Q: How does a small helical protein grip a surface where oily and aromatic side chains lie among charged ones? That is the problem posed by this site on the bacterial CRISPR associated protein Cas2.

Target sequence: MALYFLSYDLRNNRDYQKLYDELKSFGAIQVLESTWCFKRVNTSIAALRDYFKGFIDKDDGLLIDESVGWATYNSNNTPNNLP

Starting 69-residue minibinder: NNVYSPEVLQIYRELFEVKKQIFQASGSAYDRDLLQSHAARFARVLRENGDDKGARAVERDAREVIAAQ

Modelled complex:
């Protein structure tokens, strides 16, 4: 089981609810306004990037990071609350 | 050929199973729409990888799950 952070820059004035719904399907929780975390086995940061880029526009930004550790300050949530 | 990696296909497979289970538990139109949308994307990905048989199986499975509810 590895911990991942997913961060985005959403640059268009449209409904991104499908992205948020898909993150929720992963069991992801929102750590900061544009940053989510989730746990997953048997995957890679490249595969996660390729999967999630299908829910954003070509000019949006996406970062996938496999965490070796984390620290938060005044965040909406932390990885401790992942199921 | 493999336009999508096996790891990407595994993500699609696992989320398909999860979304089936969620809809089977809830029966809601919202969860049905999420399952249908995912199945369509997954089938398209399988066809782009040359797996037409797998794509038809995903589509059939989704239809059967929805019809059984």
């Amino acid at each position: 089981m590895a911990l991942y952070f997913l961060s985005y820059d959403l640059r268009n004035n449209r409904d991104y609810q499908k992205l948020y719904d898909e993150l929720k399907s992963f069991g992801a929780i929102q750590v900061l306004e544009s940053t989510w975390c989730f746990k997953r086995v048997n995957t890679s940061i490249a595969a996660l990037r390729d999967y999630f880029k299908g829910f954003i526009d070509k000019d949006d930004g996406l970062l996938i990071d496999e965490s070796v550790g984390w620290a938060t300050y005044n965040s909406n949530n932390t990885p401790n609350n992942l199921p | 050929n493999n336009v999508y990696s096996p790891e990407v296909l595994q993500i699609y497979r696992e989320l398909f199973e999860v979304k089936k289970q969620i809809f089977q538990a809830s029966g809601s139109a919202y969860d049905r729409d999420l399952l249908q949308s995912h199945a369509a994307r997954f089938a398209r990905v399988l066809r782009e990888n040359g797996d037409d048989k797998g794509a038809r199986a995903v589509e059939r499975d989704a239809r059967e799950v929805i019809a059984a509810q």

A: It has to cover the nonpolar groups while leaving the charges either paired or in water. All structures and binding effects here are computed, not measured. Each round mutates the best binder so far, called the parent sequence.

Q: Round 1 pairs p.Ile11Tyr in helix 1 with p.Arg41Met in helix 2. Is this variant predicted to be the better binder?

A: Binder Ile11 nestles among target Phe26, Arg40, Ala47, Leu48 and Tyr51, while binder Arg41 forms a salt bridge with target Glu22 and rests on Phe55. The variant is predicted to be worse, with no reliable bound arrangement. Tyrosine may crowd the pocket, and methionine cannot form a salt bridge, but their effects are not separated.

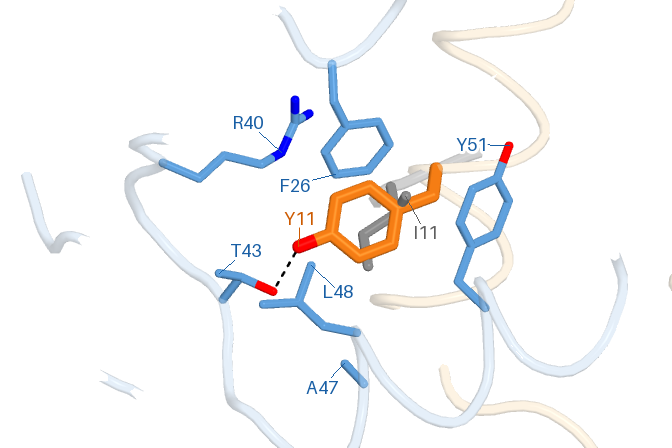
Binder p.Ile11Tyr, old side chain gray and new orange, with target residues including Phe26, Leu48 and Tyr51 in blue. Only one of the repeated predictions is pictured each time, with dashes for its possible hydrogen bonds; the text goes by what most predictions agree on, which may be fewer bonds.

Q: Can p.Lys19Tyr, again with p.Arg41Met, be regarded as beneficial?

A: Binder Lys19, in helix 1, and Arg41 both pair with target Glu22. Replacing them is predicted to be detrimental. The binder's placement becomes uncertain, plausibly because that acidic residue loses both positive partners.

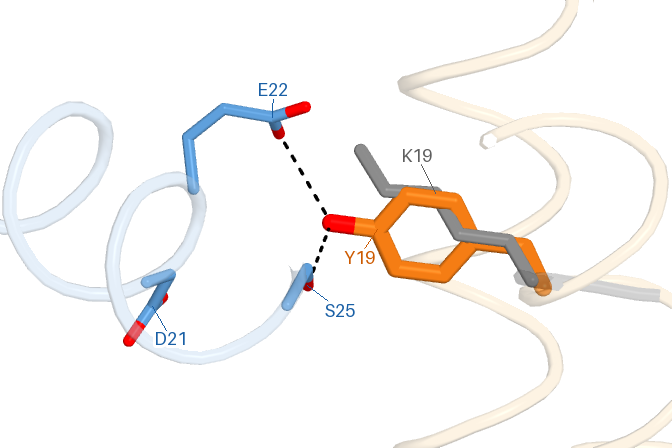
Binder p.Lys19Tyr with target Asp21, Glu22 and Ser25.

Q: Does p.Leu15Pro outperform the parent sequence?

A: Binder Leu15, in helix 1, lies against target Ser25 and Phe26. The variant underperforms in the prediction, and no dependable complex emerges. Proline lacks a backbone hydrogen-bond donor and probably distorts the helix.

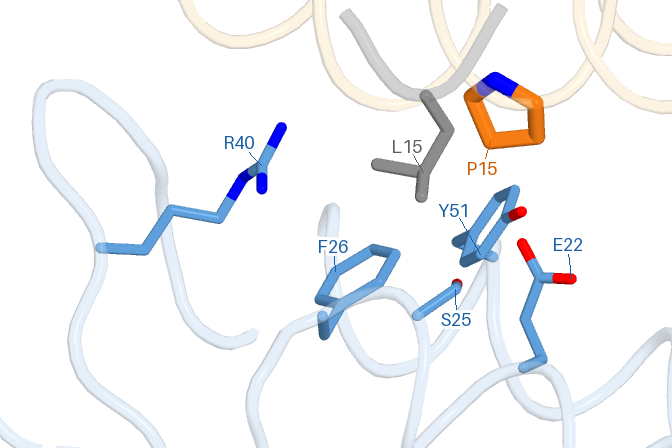
Binder p.Leu15Pro with target Ser25, Phe26 and Tyr51.

Q: Does p.Leu15Met strengthen or weaken the complex?

A: It replaces the same leucine beside target Ser25 and Phe26, and greatly strengthens the modelled complex, so it is carried forward. Methionine touches those same residues, so the contacts alone do not explain the gain. Its flexible, unbranched chain may fit the surface more comfortably.

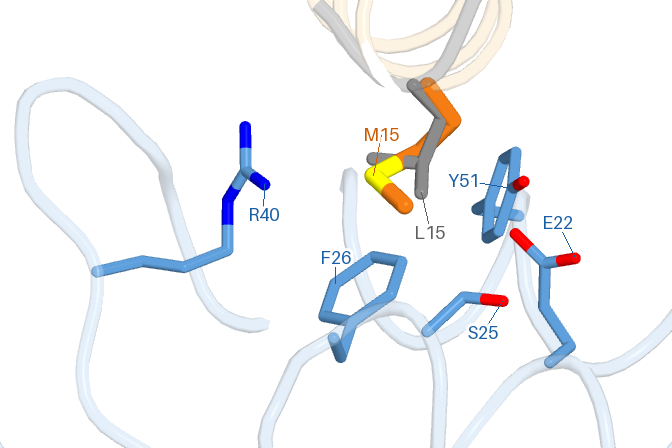
Binder p.Leu15Met with target Ser25, Phe26 and Tyr51.

Q: Do p.Lys19Leu and p.Leu34Asp give better affinity than the parent sequence has?

A: Binder Lys19 pairs with target Glu22, and binder Leu34, in helix 2, leans on target Asp21. Predicted affinity is far poorer. The new Leu19 only grazes target Ser25, while the new Asp34 sets a negative charge beside target Asp21. Both the lost salt bridge and the added repulsion could contribute.

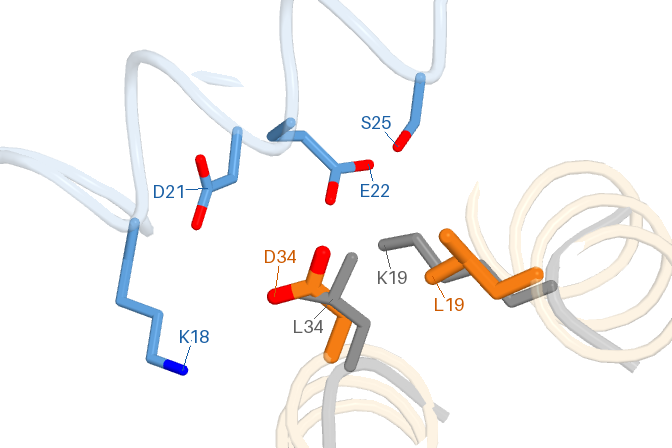
Binder p.Lys19Leu and p.Leu34Asp with target Lys18, Asp21, Glu22 and Ser25.

Q: Round 6 combines p.Val8Leu and p.Met15Pro. Is that predicted to be the better binder?

A: Binder Val8, early in helix 1, touches target Ala47, and binder Met15 covers target Ser25 and Phe26. The variant is predicted to be far worse and cannot be placed with confidence. Proline is again a likely cause, though the leucine's share is unknown.

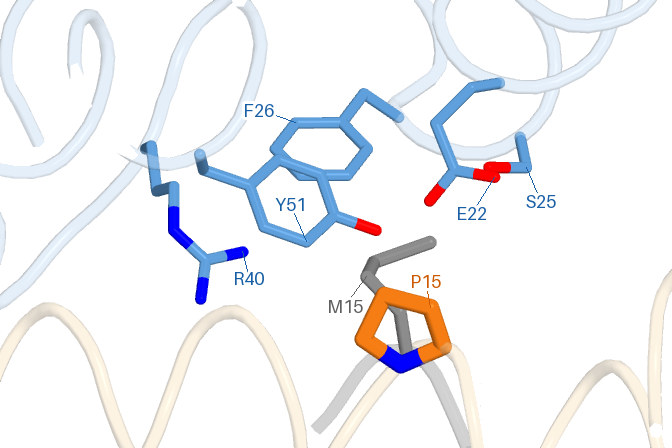
Binder p.Met15Pro with target Ser25, Phe26 and Tyr51.

Q: Are p.Gln21Lys and p.Tyr30Lys beneficial for engaging the target?

A: Binder Gln21, in helix 1, has no lasting contact, while binder Tyr30, in helix 2, hydrogen-bonds to target Asp21. The pair is predicted to be beneficial, and both join the parent sequence. Neither lysine holds a steady contact at this stage. Added positive charge may suit the acidic patch at target Asp21 and Glu22, but that is tentative.

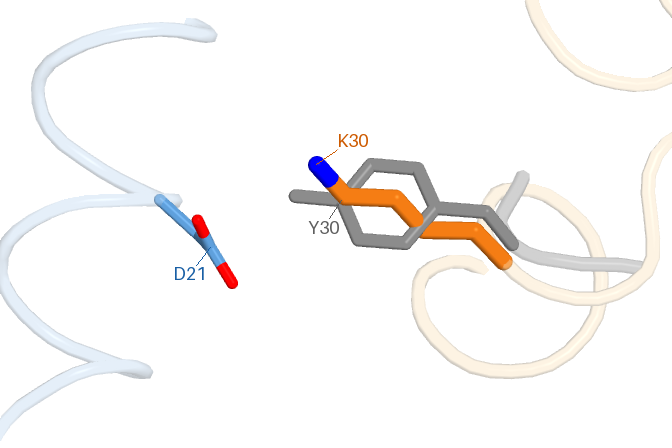
Binder p.Tyr30Lys with target Asp21.

Q: Does a variant with p.Ile11Ser, p.Glu14Trp and p.Met15Gln outperform the parent sequence?

A: Along binder helix 1, Ile11 fills the nonpolar pocket, Glu14 forms a salt bridge with target Arg40, and Met15 meets target Ser25 and Phe26. The variant is predicted to underperform badly, with no trustworthy bound structure. Losing nonpolar bulk and a charge pair together could explain this, but no single mutation can be blamed.

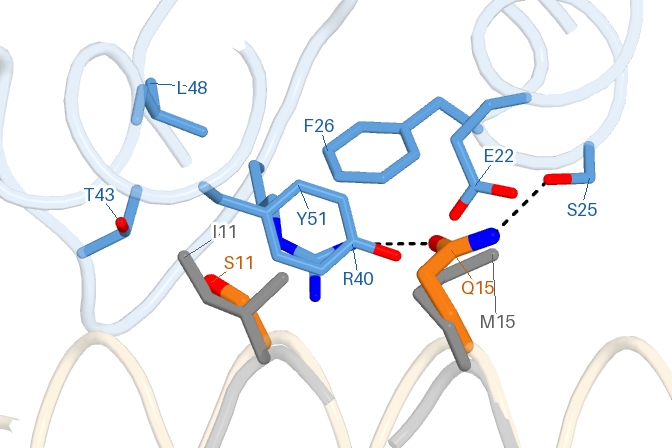
Binder p.Met15Gln and p.Ile11Ser with target Ser25, Phe26, Arg40, Leu48 and Tyr51.

Q: Do p.Val8Ile and p.Val18Asn strengthen or weaken the complex?

A: In helix 1, binder Val8 sits on target Ala47, and binder Val18 brushes target Ser25. The mutations weaken the modelled complex. Binder Ile8 shifts to target Asp50 and Tyr51, and binder Asn18 hydrogen-bonds to the backbone of target Ser25. Packing on target Thr43 and Tyr51 grows elsewhere, but binder Arg41 loses a hydrogen bond to the backbone of target Gly54. The binder may be seated less favorably despite its new contacts.

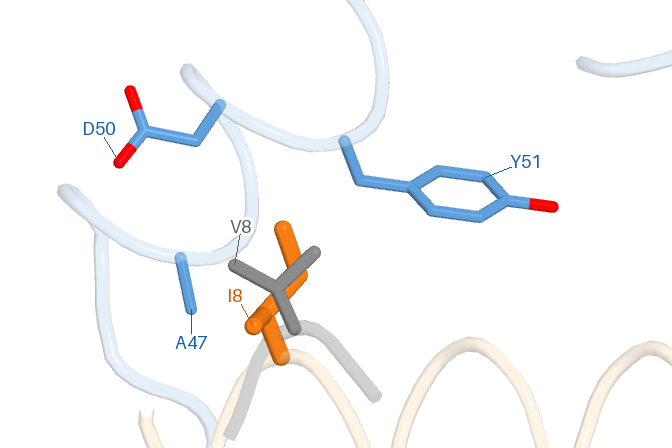
Binder p.Val8Ile with target Ala47, Asp50 and Tyr51.

Q: Do p.Tyr4His, p.Ile22Lys and p.Phe23Leu give better affinity?

A: Binder Tyr4 is in a loop, Ile22 and Phe23 are in helix 1, and none consistently touches the target. Predicted affinity is better, and all three mutations are kept. The replacements make no stable contacts either, so the interface offers no direct explanation.

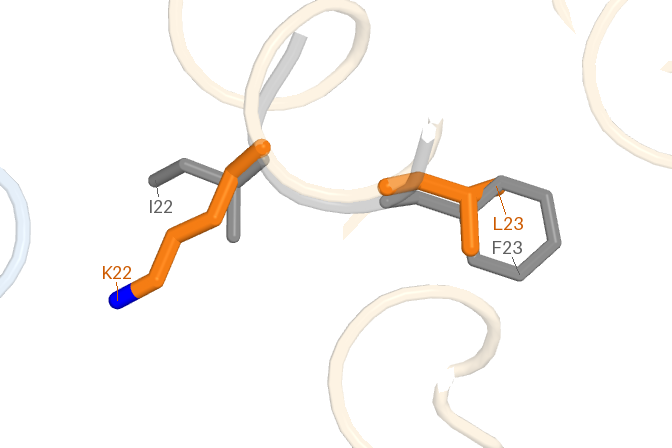
Binder p.Ile22Lys and p.Phe23Leu, with no target residue near enough to draw.

Q: Round 11 brings p.Val8Glu and p.Met15Glu. Is this predicted to be the better binder?

A: Binder Val8 contacts target Ala47, and binder Met15 contacts target Ser25 and Phe26. Predicted binding is comparable, so the parent sequence stays. Binder Glu8 presses against the like-charged target Asp50. Binder Glu15 lies near target Glu22, but still covers Phe26, hydrogen-bonds to Ser25 and forms a salt bridge with Arg40. Binder Lys19 and His38 also gain contacts with target Ser25 and Tyr51, respectively. The attractions may offset the repulsions.

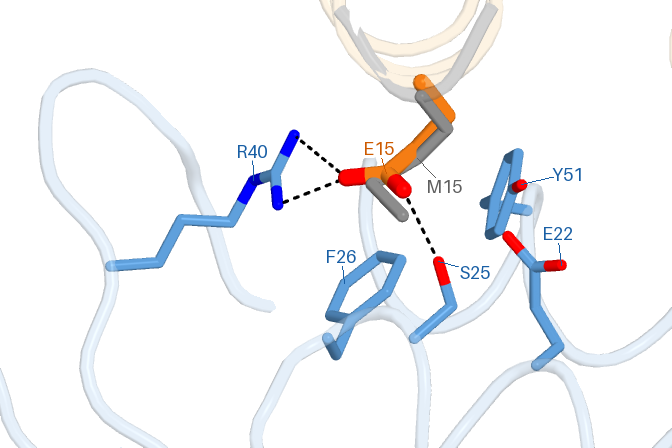
Binder p.Met15Glu with target Glu22, Ser25, Phe26 and Arg40.

Q: Can p.Lys30Glu be regarded as beneficial?

A: Binder Lys30 now just skims target Asp21. Reversing its charge is predicted to be inconsequential, and lysine stays. Glutamate finds no regular partner, and the result suggests that charge here matters little, so the earlier gain cannot simply be credited to a positive residue at 30.

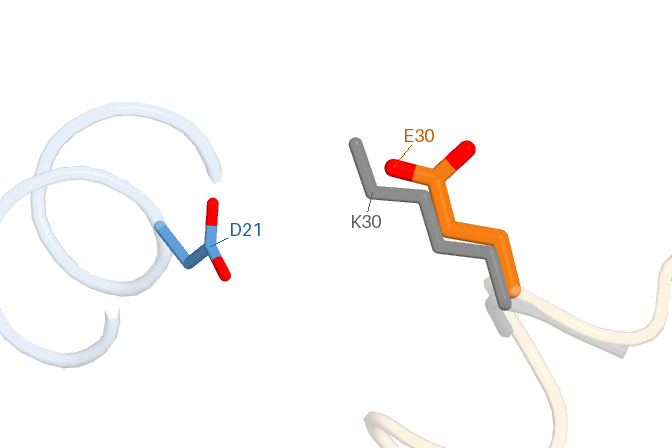
Binder p.Lys30Glu with target Asp21.

Q: Does p.Glu7Phe outperform the parent sequence?

A: Binder Glu7, near the start of helix 1, hydrogen-bonds to Ser44 in a target loop. The variant is predicted to underperform by a wide margin. Phenylalanine makes only glancing contact with target Asn42 and Ala47, and binder Leu34 comes away from target Asp21. The lost hydrogen bond probably helps position the binder.

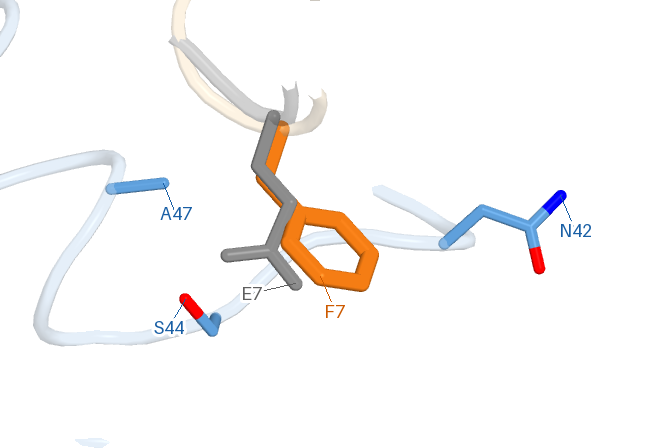
Binder p.Glu7Phe with target Asn42, Ser44 and Ala47.

Q: Do p.Ile11Phe and p.Tyr12Arg strengthen or weaken the complex?

A: Binder Ile11 sits among target Phe26, Ala47, Leu48 and Tyr51, and its helix neighbor Tyr12 lies against that same Tyr51. The pair greatly weakens the predicted complex, leaving its geometry unresolved. Phenylalanine may be too bulky, and arginine gives up an aromatic contact; either could be responsible.

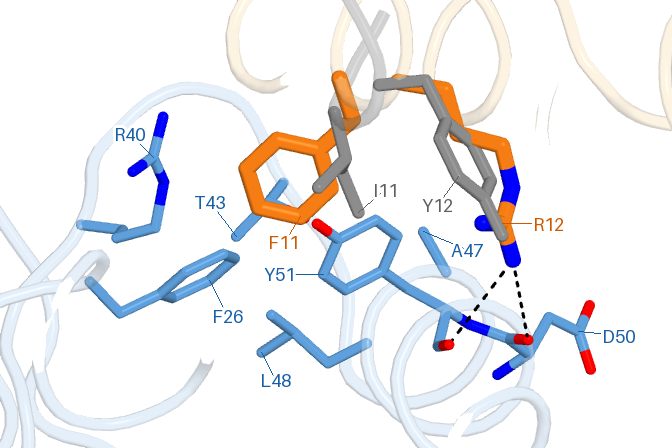
Binder p.Ile11Phe and p.Tyr12Arg with target Phe26, Ala47, Leu48 and Tyr51.

Q: Does p.Tyr12Phe alone give better affinity?

A: Binder Tyr12 rests on target Tyr51, and the mutation removes only its hydroxyl. Predicted affinity is poorer. The ring contact survives, and binder His38 also reaches target Tyr51. However, binder Leu34 leaves target Asp21, and binder Arg41 loses its hydrogen bond to target Gly54, though it also escapes the like charge of target Lys18. The hydroxyl may indirectly influence how helix 2 sits.

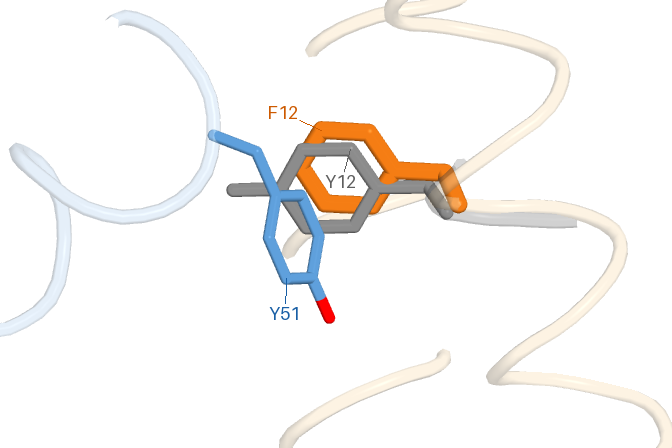
Binder p.Tyr12Phe with target Tyr51.

Q: Is a variant with p.Ile11His and p.Lys19Ala predicted to be the better binder?

A: Binder Ile11 occupies the nonpolar pocket, and binder Lys19 pairs with target Glu22. The variant is predicted to be far worse, with no convincing placement. A polar ring in the pocket and a missing salt bridge are both plausible causes.

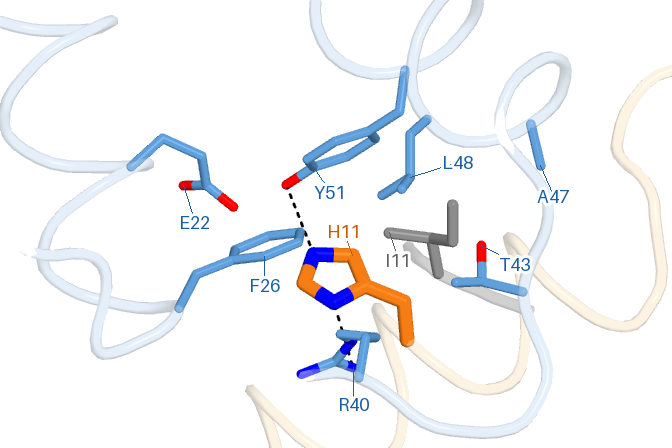
Binder p.Ile11His with target Phe26, Ala47, Leu48 and Tyr51.

Q: Can p.Asn2Leu and p.Phe16Leu be regarded as beneficial?

A: Binder Asn2, in a loop, and Phe16, in helix 1, have no persistent target contacts. The pair is predicted to be beneficial and is carried forward. Neither leucine steadily engages the target, so the contacts leave this gain unexplained.

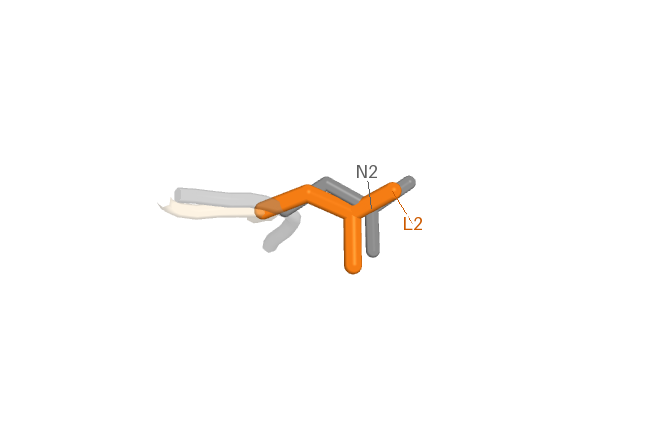
Binder p.Asn2Leu, with no target residue near enough to draw.

Q: Which design is best overall?

A: The one carrying p.Asn2Leu, p.Tyr4His, p.Leu15Met, p.Phe16Leu, p.Gln21Lys, p.Ile22Lys, p.Phe23Leu and p.Tyr30Lys. It is predicted to bind far better than the starting design, with a confidently modelled interface.

Its sequence: NLVHSPEVLQIYREMLEVKKKKLQASGSAKDRDLLQSHAARFARVLRENGDDKGARAVERDAREVIAAQ

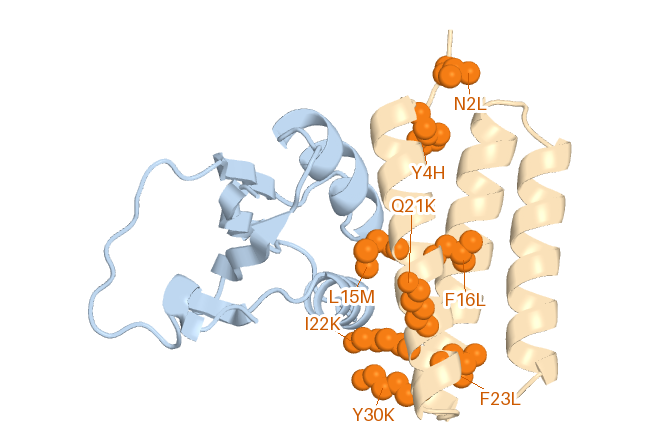
The final complex, target pale blue and binder pale orange, with side chains that differ from the start as orange spheres.

Q: What does this target want from a binder?

A: The predictions favor a helix with a nonpolar center: binder Ile11 among target Phe26, Ala47, Leu48 and Tyr51, a small Val8 on target Ala47, and Tyr12, hydroxyl included, on target Tyr51. At binder position 15, methionine over target Ser25 and Phe26 gives the clearest single gain, although glutamate, also unbranched, is tolerated alongside p.Val8Glu.

Around that center they favor matched polar partners: binder Glu7 with target Ser44, binder Glu14 with target Arg40, and binder Lys19 with target Glu22. From binder helix 2, Leu34 and Arg41 rest on target Asp21 and Phe55, respectively. Binder Lys30 forms a salt bridge with target Asp21 in the final model, though its charge seems dispensable in round 12. Positions without direct contacts can also help.

The predictions argue against proline at 15 and phenylalanine at 7 or 12. Less certainly, because these mutations come in combinations, they disfavor rings or serine at 11, removing the positive charge at 19 or 41, and an acid at 34 facing target Asp21.